# Redesigning a minibinder against a zinc ribbon domain-containing protein

The target is a zinc ribbon domain-containing protein from Gammaproteobacteria.

Target sequence: MGSYLGYRCSACGYEEAQMGIGSGRQAGHALVLYHCYLCKSVGSAWKVEGQEPRCSYCYHPDIHILDIETRNIECPKCGEPAKFFPKEGEWE

Starting binder: NKRKKWRKDLNIFLDDLEIEEDSFFLELIKSKDKERKFLEIMQRVRNRRMEYIDYFLRNYPELSSEDFAEIIERLEKKGAKLHKKMLKVLNQ

In silico complex, binder last:
Amino acid sequence: MGSYLGYRCSACGYEEAQMGIGSGRQAGHALVLYHCYLCKSVGSAWKVEGQEPRCSYCYHPDIHILDIETRNIECPKCGEPAKFFPKEGEWE
Amino acid sequence: NKRKKWRKDLNIFLDDLEIEEDSFFLELIKSKDKERKFLEIMQRVRNRRMEYIDYFLRNYPELSSEDFAEIIERLEKKGAKLHKKMLKVLNQ
């Protein structure tokens, strides 16, 4: 069972309304947080055994995987500090 | 067998996204803030993809890691193709 996060930068208005994170019901399937160096976004990507996660927007393989406990990262669009926040709901 | 059935469902979902592309491009072209609209559209596509994946997890709980990885790959590649096409519109 997994949960959701949002990401919001108040300096430039960049927002990710909902990103799944955590482990699903099936073993070996998880959603991990990342930021993408190519399209300059944050998101979550599927981590499946035997495959490397990729950007969920542009499919770029060179992404920075974030620790699930990450609270703040510099906004990928403007560079100012910005926060992840919890969202309601669960995914299977 | 189950493998052929989930492939049929996947093809239906991919076709649904293809049909919607013209509508997404119209929204983008009409928008005054094209960069914000682009991000909004791509978030809607990702949210739709999460709904499709949730369908597979609920209806095919015995999917192998390899089959699940194929579903993820095909859905994410479809999204990435749309992302690339829309980015070209933004850069014109």

Every structure and every binding effect described here is computed, not measured.

## 1. I72F/K77S

Both substitutions are on the binder's helix 3. Ile72 packs against the target's Trp46, and Lys77 lies against the target's Tyr59. The mutant exchanges the first for a larger aromatic and the second for a small polar residue. Predicted affinity decreases sharply, so the starting design stays the best so far. The model finds no reliable placement for the mutant, so its new contacts can't be read. Phe72 may be too bulky beside Trp46, but Ser77 could equally be at fault.

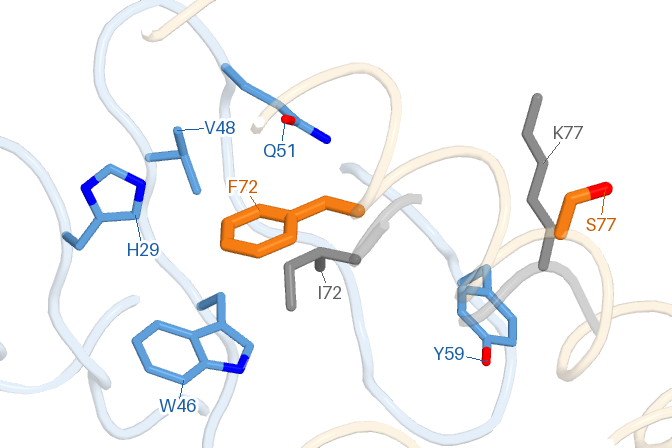
Close-up of I72F/K77S, with the old side chains gray, the new ones orange and the target's residues, including Trp46 and Tyr59, blue. These views use one predicted model apiece and draw its polar contacts as dashes; a bond that most other predictions lack is treated as absent in the text.

## 2. F24L/E76T

Phe24, on helix 1, has no lasting contact with the target. Glu76, on helix 3, packs against the target's Tyr59. The mutant trims the first to Leu and replaces the second with a shorter, uncharged Thr. It is far inferior by the score, and neither substitution is kept. Thr76 still reaches Tyr59 and adds Ser56, while on helix 2 Gln43 loses Glu16 and Arg46 loses Tyr57. The local contacts don't account for so large a drop, and the pair leaves its source open.

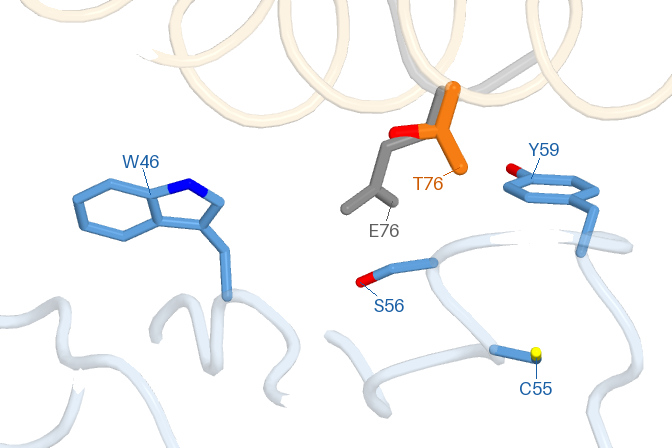
Close-up of E76T near the target's Ser56 and Tyr59.

## 3. I72V/K77I

The same two helix 3 positions change again: Ile72, against the target's Trp46, becomes the slightly smaller Val, and Lys77, against Tyr59, becomes the nonpolar Ile. By the score, this mutant is level with the best design so far, which remains the starting one. Val72 still packs on Trp46 and Ile77 on Tyr59. Both new side chains are nonpolar and of moderate size, which probably lets them keep company with these aromatic residues.

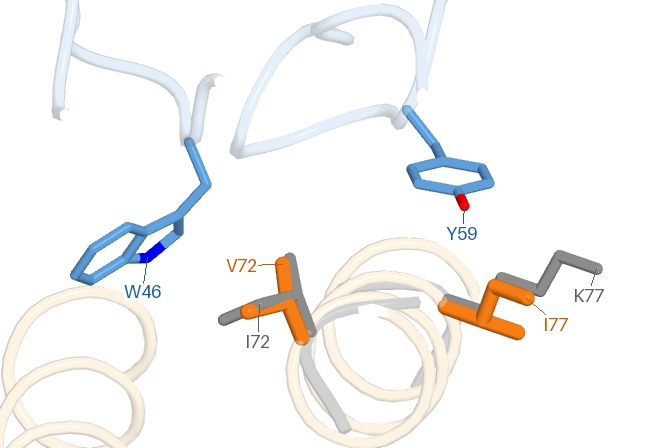
Close-up of I72V/K77I with the target's Trp46 and Tyr59.

## 4. Q43R/A80Y

Gln43, on helix 2, hydrogen-bonds through its side chain to the target backbone at Glu15 and packs on Glu16. Ala80, on helix 3, sits against the target's Cys58. The mutant puts a long, charged Arg at the first position and a large aromatic at the second. It is predicted to bind much more weakly and is set aside. No trustworthy placement emerges. Arg's charge should suit the nearby glutamates, so the bulk of Tyr80 is perhaps the likelier problem, though the pair doesn't prove it.

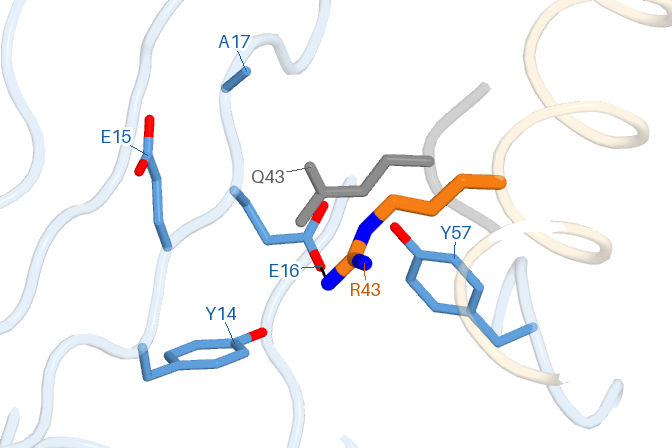
Close-up of Q43R near the target's Glu15, Glu16 and Tyr57.

## 5. F68Y/A69Q

These neighbors are on helix 3. Phe68 packs on the target's His29, Trp46 and Val48; Ala69 touches Val48 and Gln51. One substitution adds a hydroxyl to the aromatic ring, and the other installs a longer polar side chain. Predicted affinity falls steeply, leaving the best design so far unchanged. Tyr68 keeps only His29, while Gln69 gains a hydrogen bond to Gln51 but loses Val48. The added polarity probably suits this largely nonpolar patch poorly, and one new hydrogen bond doesn't make up for it.

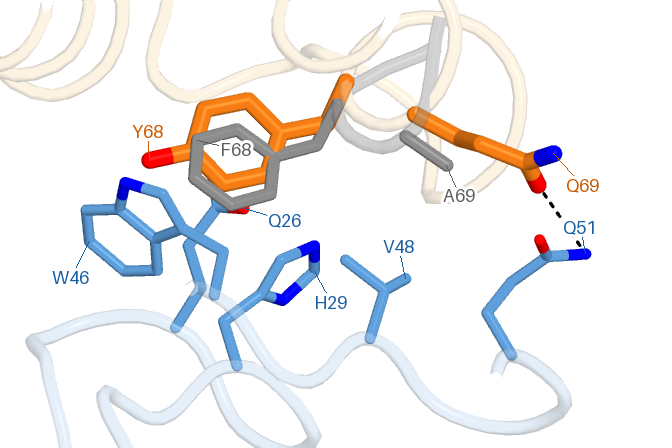
Close-up of F68Y/A69Q around the target's His29, Trp46, Val48 and Gln51.

## 6. F68L/A80M

Phe68, which covers the target's His29, Trp46 and Val48, becomes Leu: still nonpolar, but without the ring. Ala80, against Cys58, becomes the longer Met. The mutant is inferior by the score and is not carried forward. Leu68 retains only His29, and Met80 now packs on Tyr59 instead of Cys58. Elsewhere, the binder's Arg46 loses its hydrogen bond to the target's Tyr57. A likely factor is that Leu68 covers less of the target than the aromatic ring did, although Met80 may contribute.

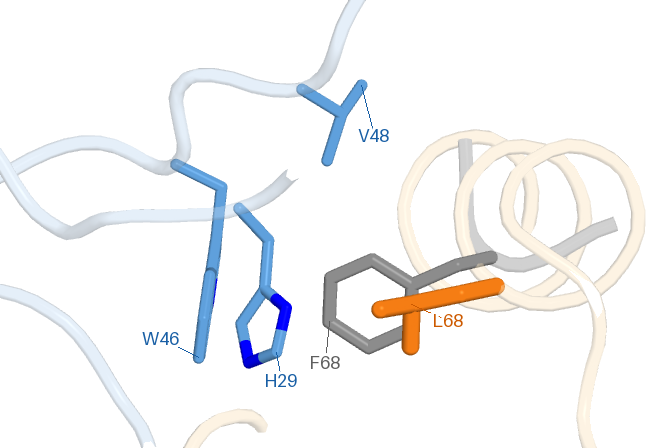
Close-up of F68L beside the target's His29, Trp46 and Val48.

## 7. E21M/I72V

Glu21, on helix 1, makes no lasting contact with the target, and Ile72 packs on the target's Trp46. The substitutions are a nonpolar Met and, once more, Val. This time the mutant is predicted to bind more weakly, and the starting design still leads. Val72 keeps Trp46 and Met21 touches nothing on the target. The binder's Arg49 gains packing on Ser56, while Leu57 loses Gln26. These small shifts don't clearly explain the result.

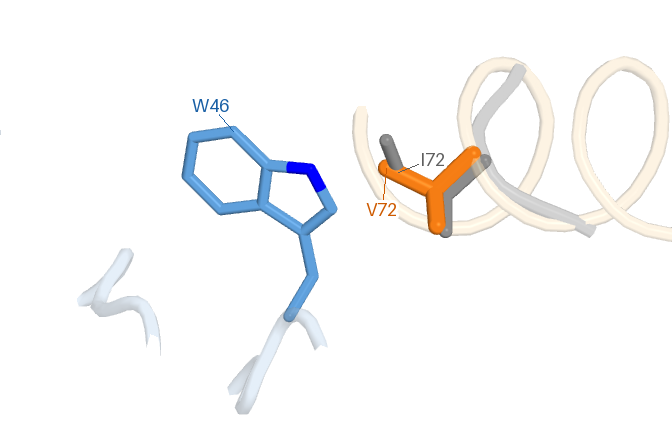
Close-up of I72V against the target's Trp46.

## 8. R49Y/E62Y

Arg49, on helix 2, hydrogen-bonds through its side chain to the target backbone at Ser56. Glu62, in the loop after that helix, has no lasting target contact. Both become Tyr. The score barely distinguishes this mutant from the best design so far, which is retained. Tyr49 preserves the hydrogen bond and also packs on Ser56, but the binder's Met50 loses Leu31 and Trp91, and Leu57 loses Gln26. Keeping the polar link to Ser56 may help offset those losses.

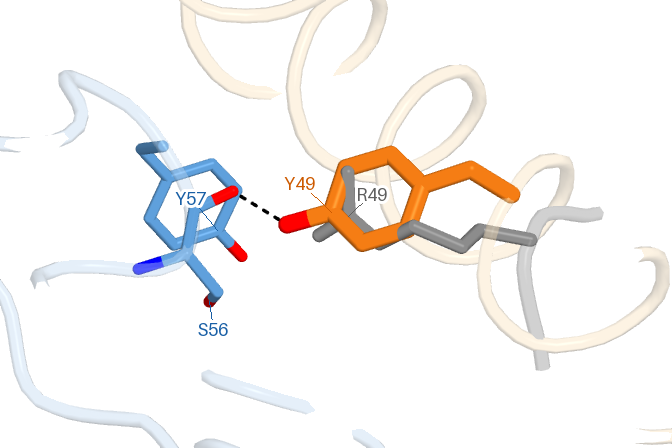
Close-up of R49Y near the target's Ser56 and Tyr57.

## 9. Q43Y/A69I

Gln43, bonded to the target backbone at Glu15 and packed on Glu16, becomes an aromatic Tyr. Ala69, touching the target's Val48 and Gln51, becomes a larger nonpolar Ile. Predicted affinity decreases, and neither substitution is adopted. Tyr43 shifts to Tyr57 and gives up both glutamates; Ile69 keeps Val48 but not Gln51. The binder's Met50 also loses Leu31 and Trp46. Losing the small polar Gln43 from this polar edge is a plausible cause, but Ile69 can't be excluded.

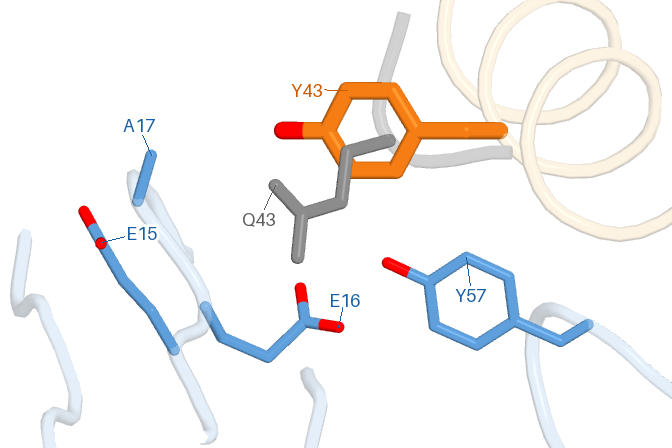
Close-up of Q43Y near the target's Glu15, Glu16 and Tyr57.

## 10. N47I/E73W

Two peripheral residues change. Asn47, on helix 2, only grazes the target's Gln18, and Glu73, on helix 3, only grazes Tyr59. Ile and Trp offer larger nonpolar surfaces. The mutant is predicted to bind more weakly, so the starting design remains in place. Yet both new side chains pack on their target neighbors, and the binder's Gln43 and Asp54 gain hydrogen bonds to the target backbone at Ala17 and Glu92. The contacts don't explain the poorer score; added contact alone is evidently not enough.

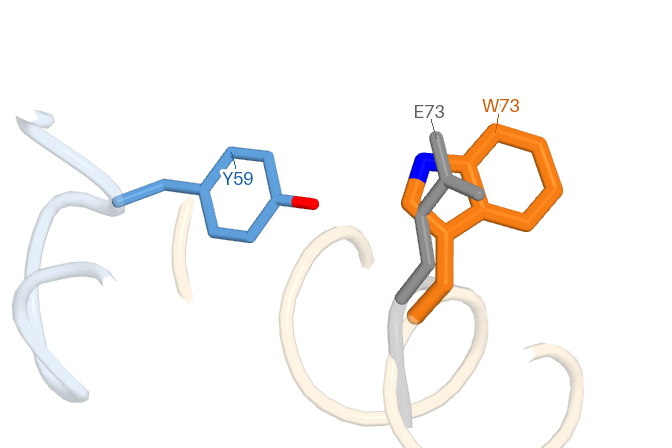
Close-up of E73W with the target's Tyr59.

## 11. R46N/F68Y

Arg46, on helix 2, forms a salt bridge with the target's Glu16, hydrogen-bonds to the backbone at Gln18 and to Tyr57, and packs on Tyr57. Phe68 covers His29, Trp46 and Val48. The mutant pairs a short, neutral Asn with the Tyr already seen at position 68. It scores far below the best design so far and is dropped. No dependable placement is available, but uncharged Asn46 cannot form the salt bridge, a probable part of the loss alongside Tyr68.

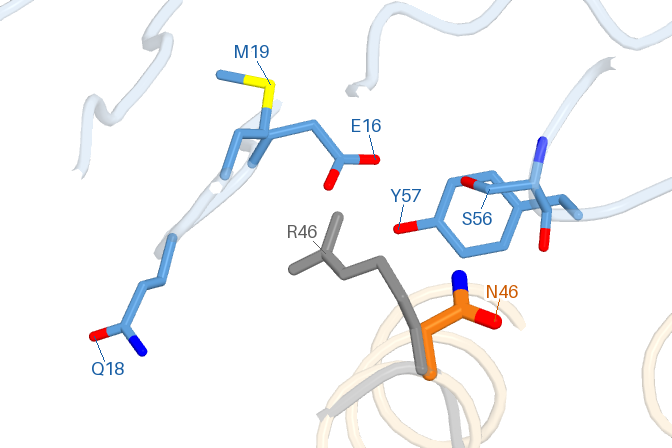
Close-up of R46N, laid onto the earlier design's pose, near the target's Glu16, Gln18 and Tyr57.

## 12. I72H/E76N

On helix 3, Ile72 packs on the target's Trp46 and Glu76 on Tyr59. The first becomes a polar aromatic His, and the second a shorter, neutral Asn. Predicted affinity drops sharply, and the best design so far stands. The model again gives no firm placement to interpret. His72 replaces a nonpolar contact with a more polar ring, which may be unfavorable beside Trp46, but the effect of Asn76 isn't separated.

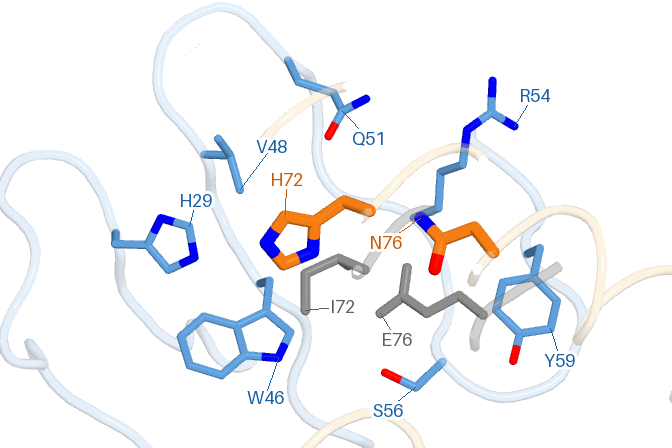
Close-up of I72H/E76N near the target's Trp46, Ser56 and Tyr59.

## 13. R46K/K77I

Arg46, with its salt bridge to the target's Glu16 and its contacts at Gln18 and Tyr57, becomes Lys. Lys77, against Tyr59, becomes Ile. This mutant is predicted to bind more tightly, and both substitutions are carried forward in the new best design. Lys46 keeps the salt bridge, the bond to the Gln18 backbone and the packing on Tyr57, losing only the hydrogen bond to Tyr57. Ile77 still packs on Tyr59. The retained positive charge probably matters, but the gain can't be assigned to either substitution.

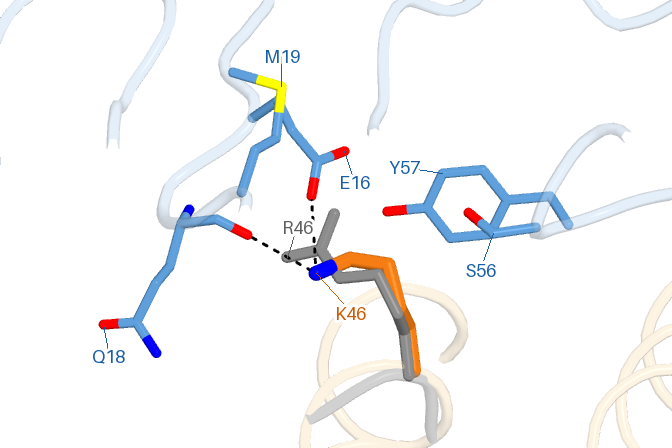
Close-up of R46K near the target's Glu16, Gln18 and Tyr57.

## 14. L39H/K46R

Leu39, on helix 2, now only grazes the target's Tyr14 and Lys77. Lys46 holds Glu16, the Gln18 backbone and Tyr57. The mutant introduces a polar His and returns position 46 to Arg. It comes out about even, so Leu39 and Lys46 stay. His39 hydrogen-bonds to Glu16 and the Glu15 backbone and packs on Tyr57, while Arg46 keeps the salt bridge and regains its bond to Tyr57. However, the binder's Gln43 loses both glutamates, so the new contacts may largely replace old ones.

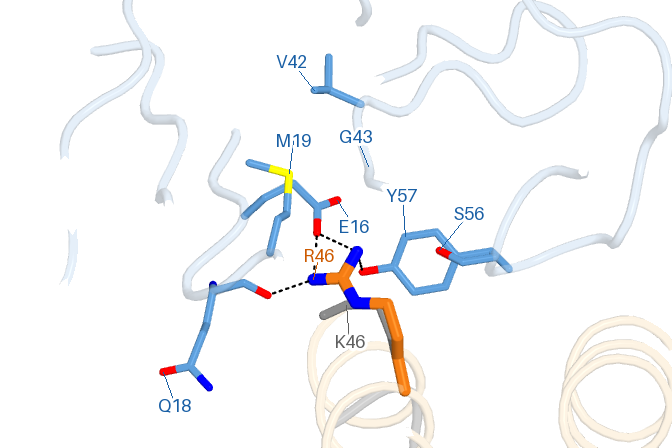
Close-up of K46R near the target's Glu16, Gln18, Ser56 and Tyr57.

## 15. I53L/R58N

Near the end of helix 2, Ile53 packs on the target's Trp46 and Arg58 on Glu92. The mutant swaps in the similar nonpolar Leu and a short, neutral Asn. It is inferior by the score, and the best design so far is unchanged. Leu53 still packs on Trp46, while Asn58 hydrogen-bonds to the target's Arg25 instead of meeting Glu92. Removing a positive charge from beside Glu92 may contribute, though the binder's Phe68 also loses Val48.

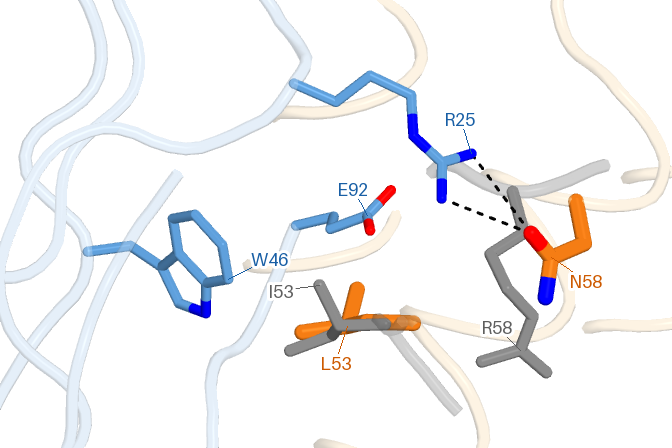
Close-up of I53L/R58N near the target's Arg25, Trp46 and Glu92.

## 16. R49E/D54A

Two helix 2 side chains hydrogen-bond to the target backbone: Arg49 at Ser56 and Asp54 at Glu92. The mutant reverses the charge at the first and cuts the second back to Ala. Its predicted affinity is far lower, and both original residues stay. Neither Glu49 nor Ala54 makes a lasting target contact. The likely trouble is that two polar links disappear with nothing at either position to replace them, though the share of each substitution is unknown.

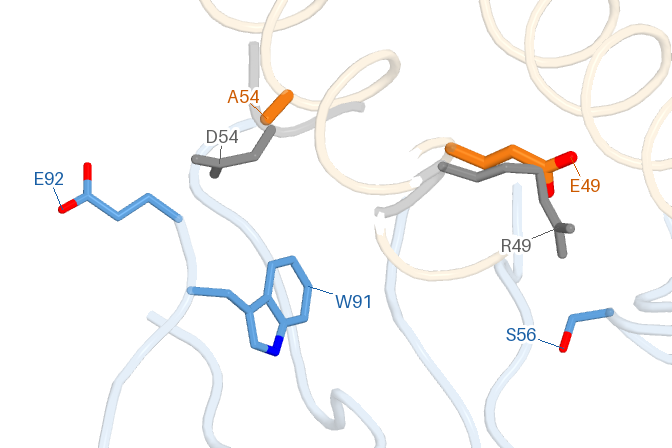
Close-up of R49E/D54A near the target's Ser56, Trp91 and Glu92.

## 17. R36K/D54M

Arg36, at the edge of helix 2, only grazes the target's Gly13. Asp54 hydrogen-bonds to the backbone at Glu92. The substitutions are a conservative Lys and a long nonpolar Met. The mutant is superior by the score, and both changes join the best design so far. Lys36 has no lasting target contact, but Met54 packs on the target's Trp46 and Trp91. That nonpolar contact probably more than compensates for the lost hydrogen bond, though Lys36 came along with it.

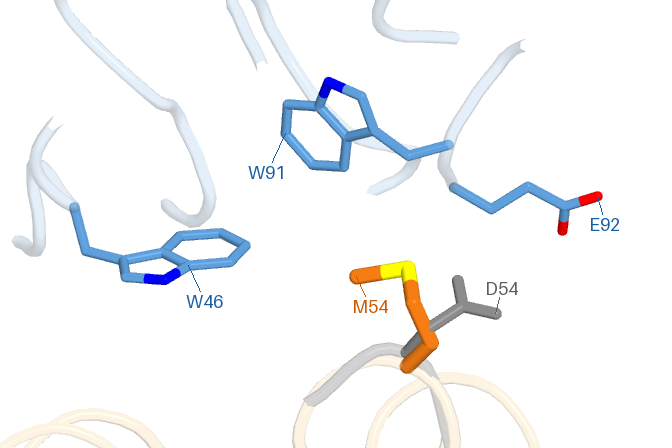
Close-up of D54M near the target's Trp46, Trp91 and Glu92.

## 18. F24L/I53Q

Phe24, on helix 1, has no lasting target contact; Ile53, on helix 2, packs on the target's Trp46. The mutant brings back Leu24 and places a polar Gln at position 53. Predicted affinity increases again, and both substitutions are kept. Gln53 still packs on Trp46 and adds a hydrogen bond to it, a likely benefit. The binder's Leu57 also gains Trp46, while Met50 loses Trp91 and Met54 loses Trp46. Leu24 remains away from the target, but its contribution isn't isolated.

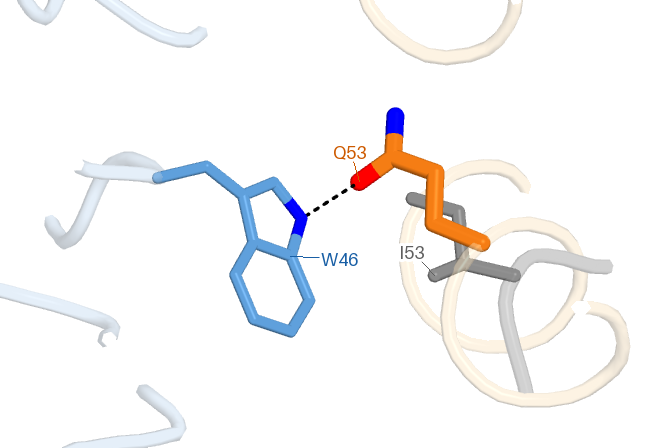
Close-up of I53Q against the target's Trp46.

## The final design

The last mutant is the overall best. It carries F24L, R36K, R46K, I53Q, D54M and K77I, and is far superior to the starting design by the score, with a confidently predicted interface.

Final binder: NKRKKWRKDLNIFLDDLEIEEDSLFLELIKSKDKEKKFLEIMQRVKNRRMEYQMYFLRNYPELSSEDFAEIIERLEIKGAKLHKKMLKVLNQ

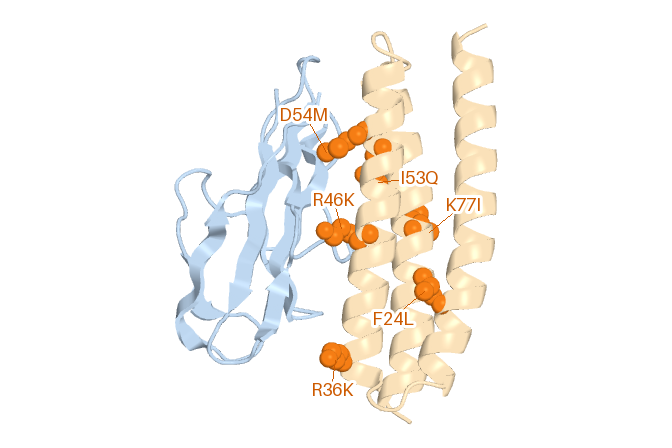
The whole final complex, with the target pale blue, the binder pale orange and the side chains that differ from the start shown as orange spheres.

## What this target wants from a binder

The predictions favor a nonpolar center flanked by polar anchors. At the center, binder position 68 favors Phe against the target's His29, Trp46 and Val48; both mutants with Tyr and the one with Leu score lower, always with a partner change. Position 72 favors Ile. Val holds the same contact but gives mixed results, while the Phe and His mutants fare badly. Position 54 favors Met near Trp91, and position 53 favors Gln, which both packs on and hydrogen-bonds to Trp46.

Around that center, position 46 needs a positive charge for the target's Glu16: Lys and Arg both serve, whereas Asn appears in a much weaker mutant. Gln suits position 43 beside Glu15 and Glu16. Position 49 needs a side chain that can hydrogen-bond to the Ser56 backbone, as Arg and Tyr do and Glu does not. Ile is a good choice at position 77 against Tyr59, and Glu76 is best left alone.

What to avoid is bulk at position 80 beside Cys58, added polarity at position 68, and extra nonpolar surface at the rim for its own sake. Because every mutant carries two substitutions, these remain preferences inferred from predictions, not isolated effects.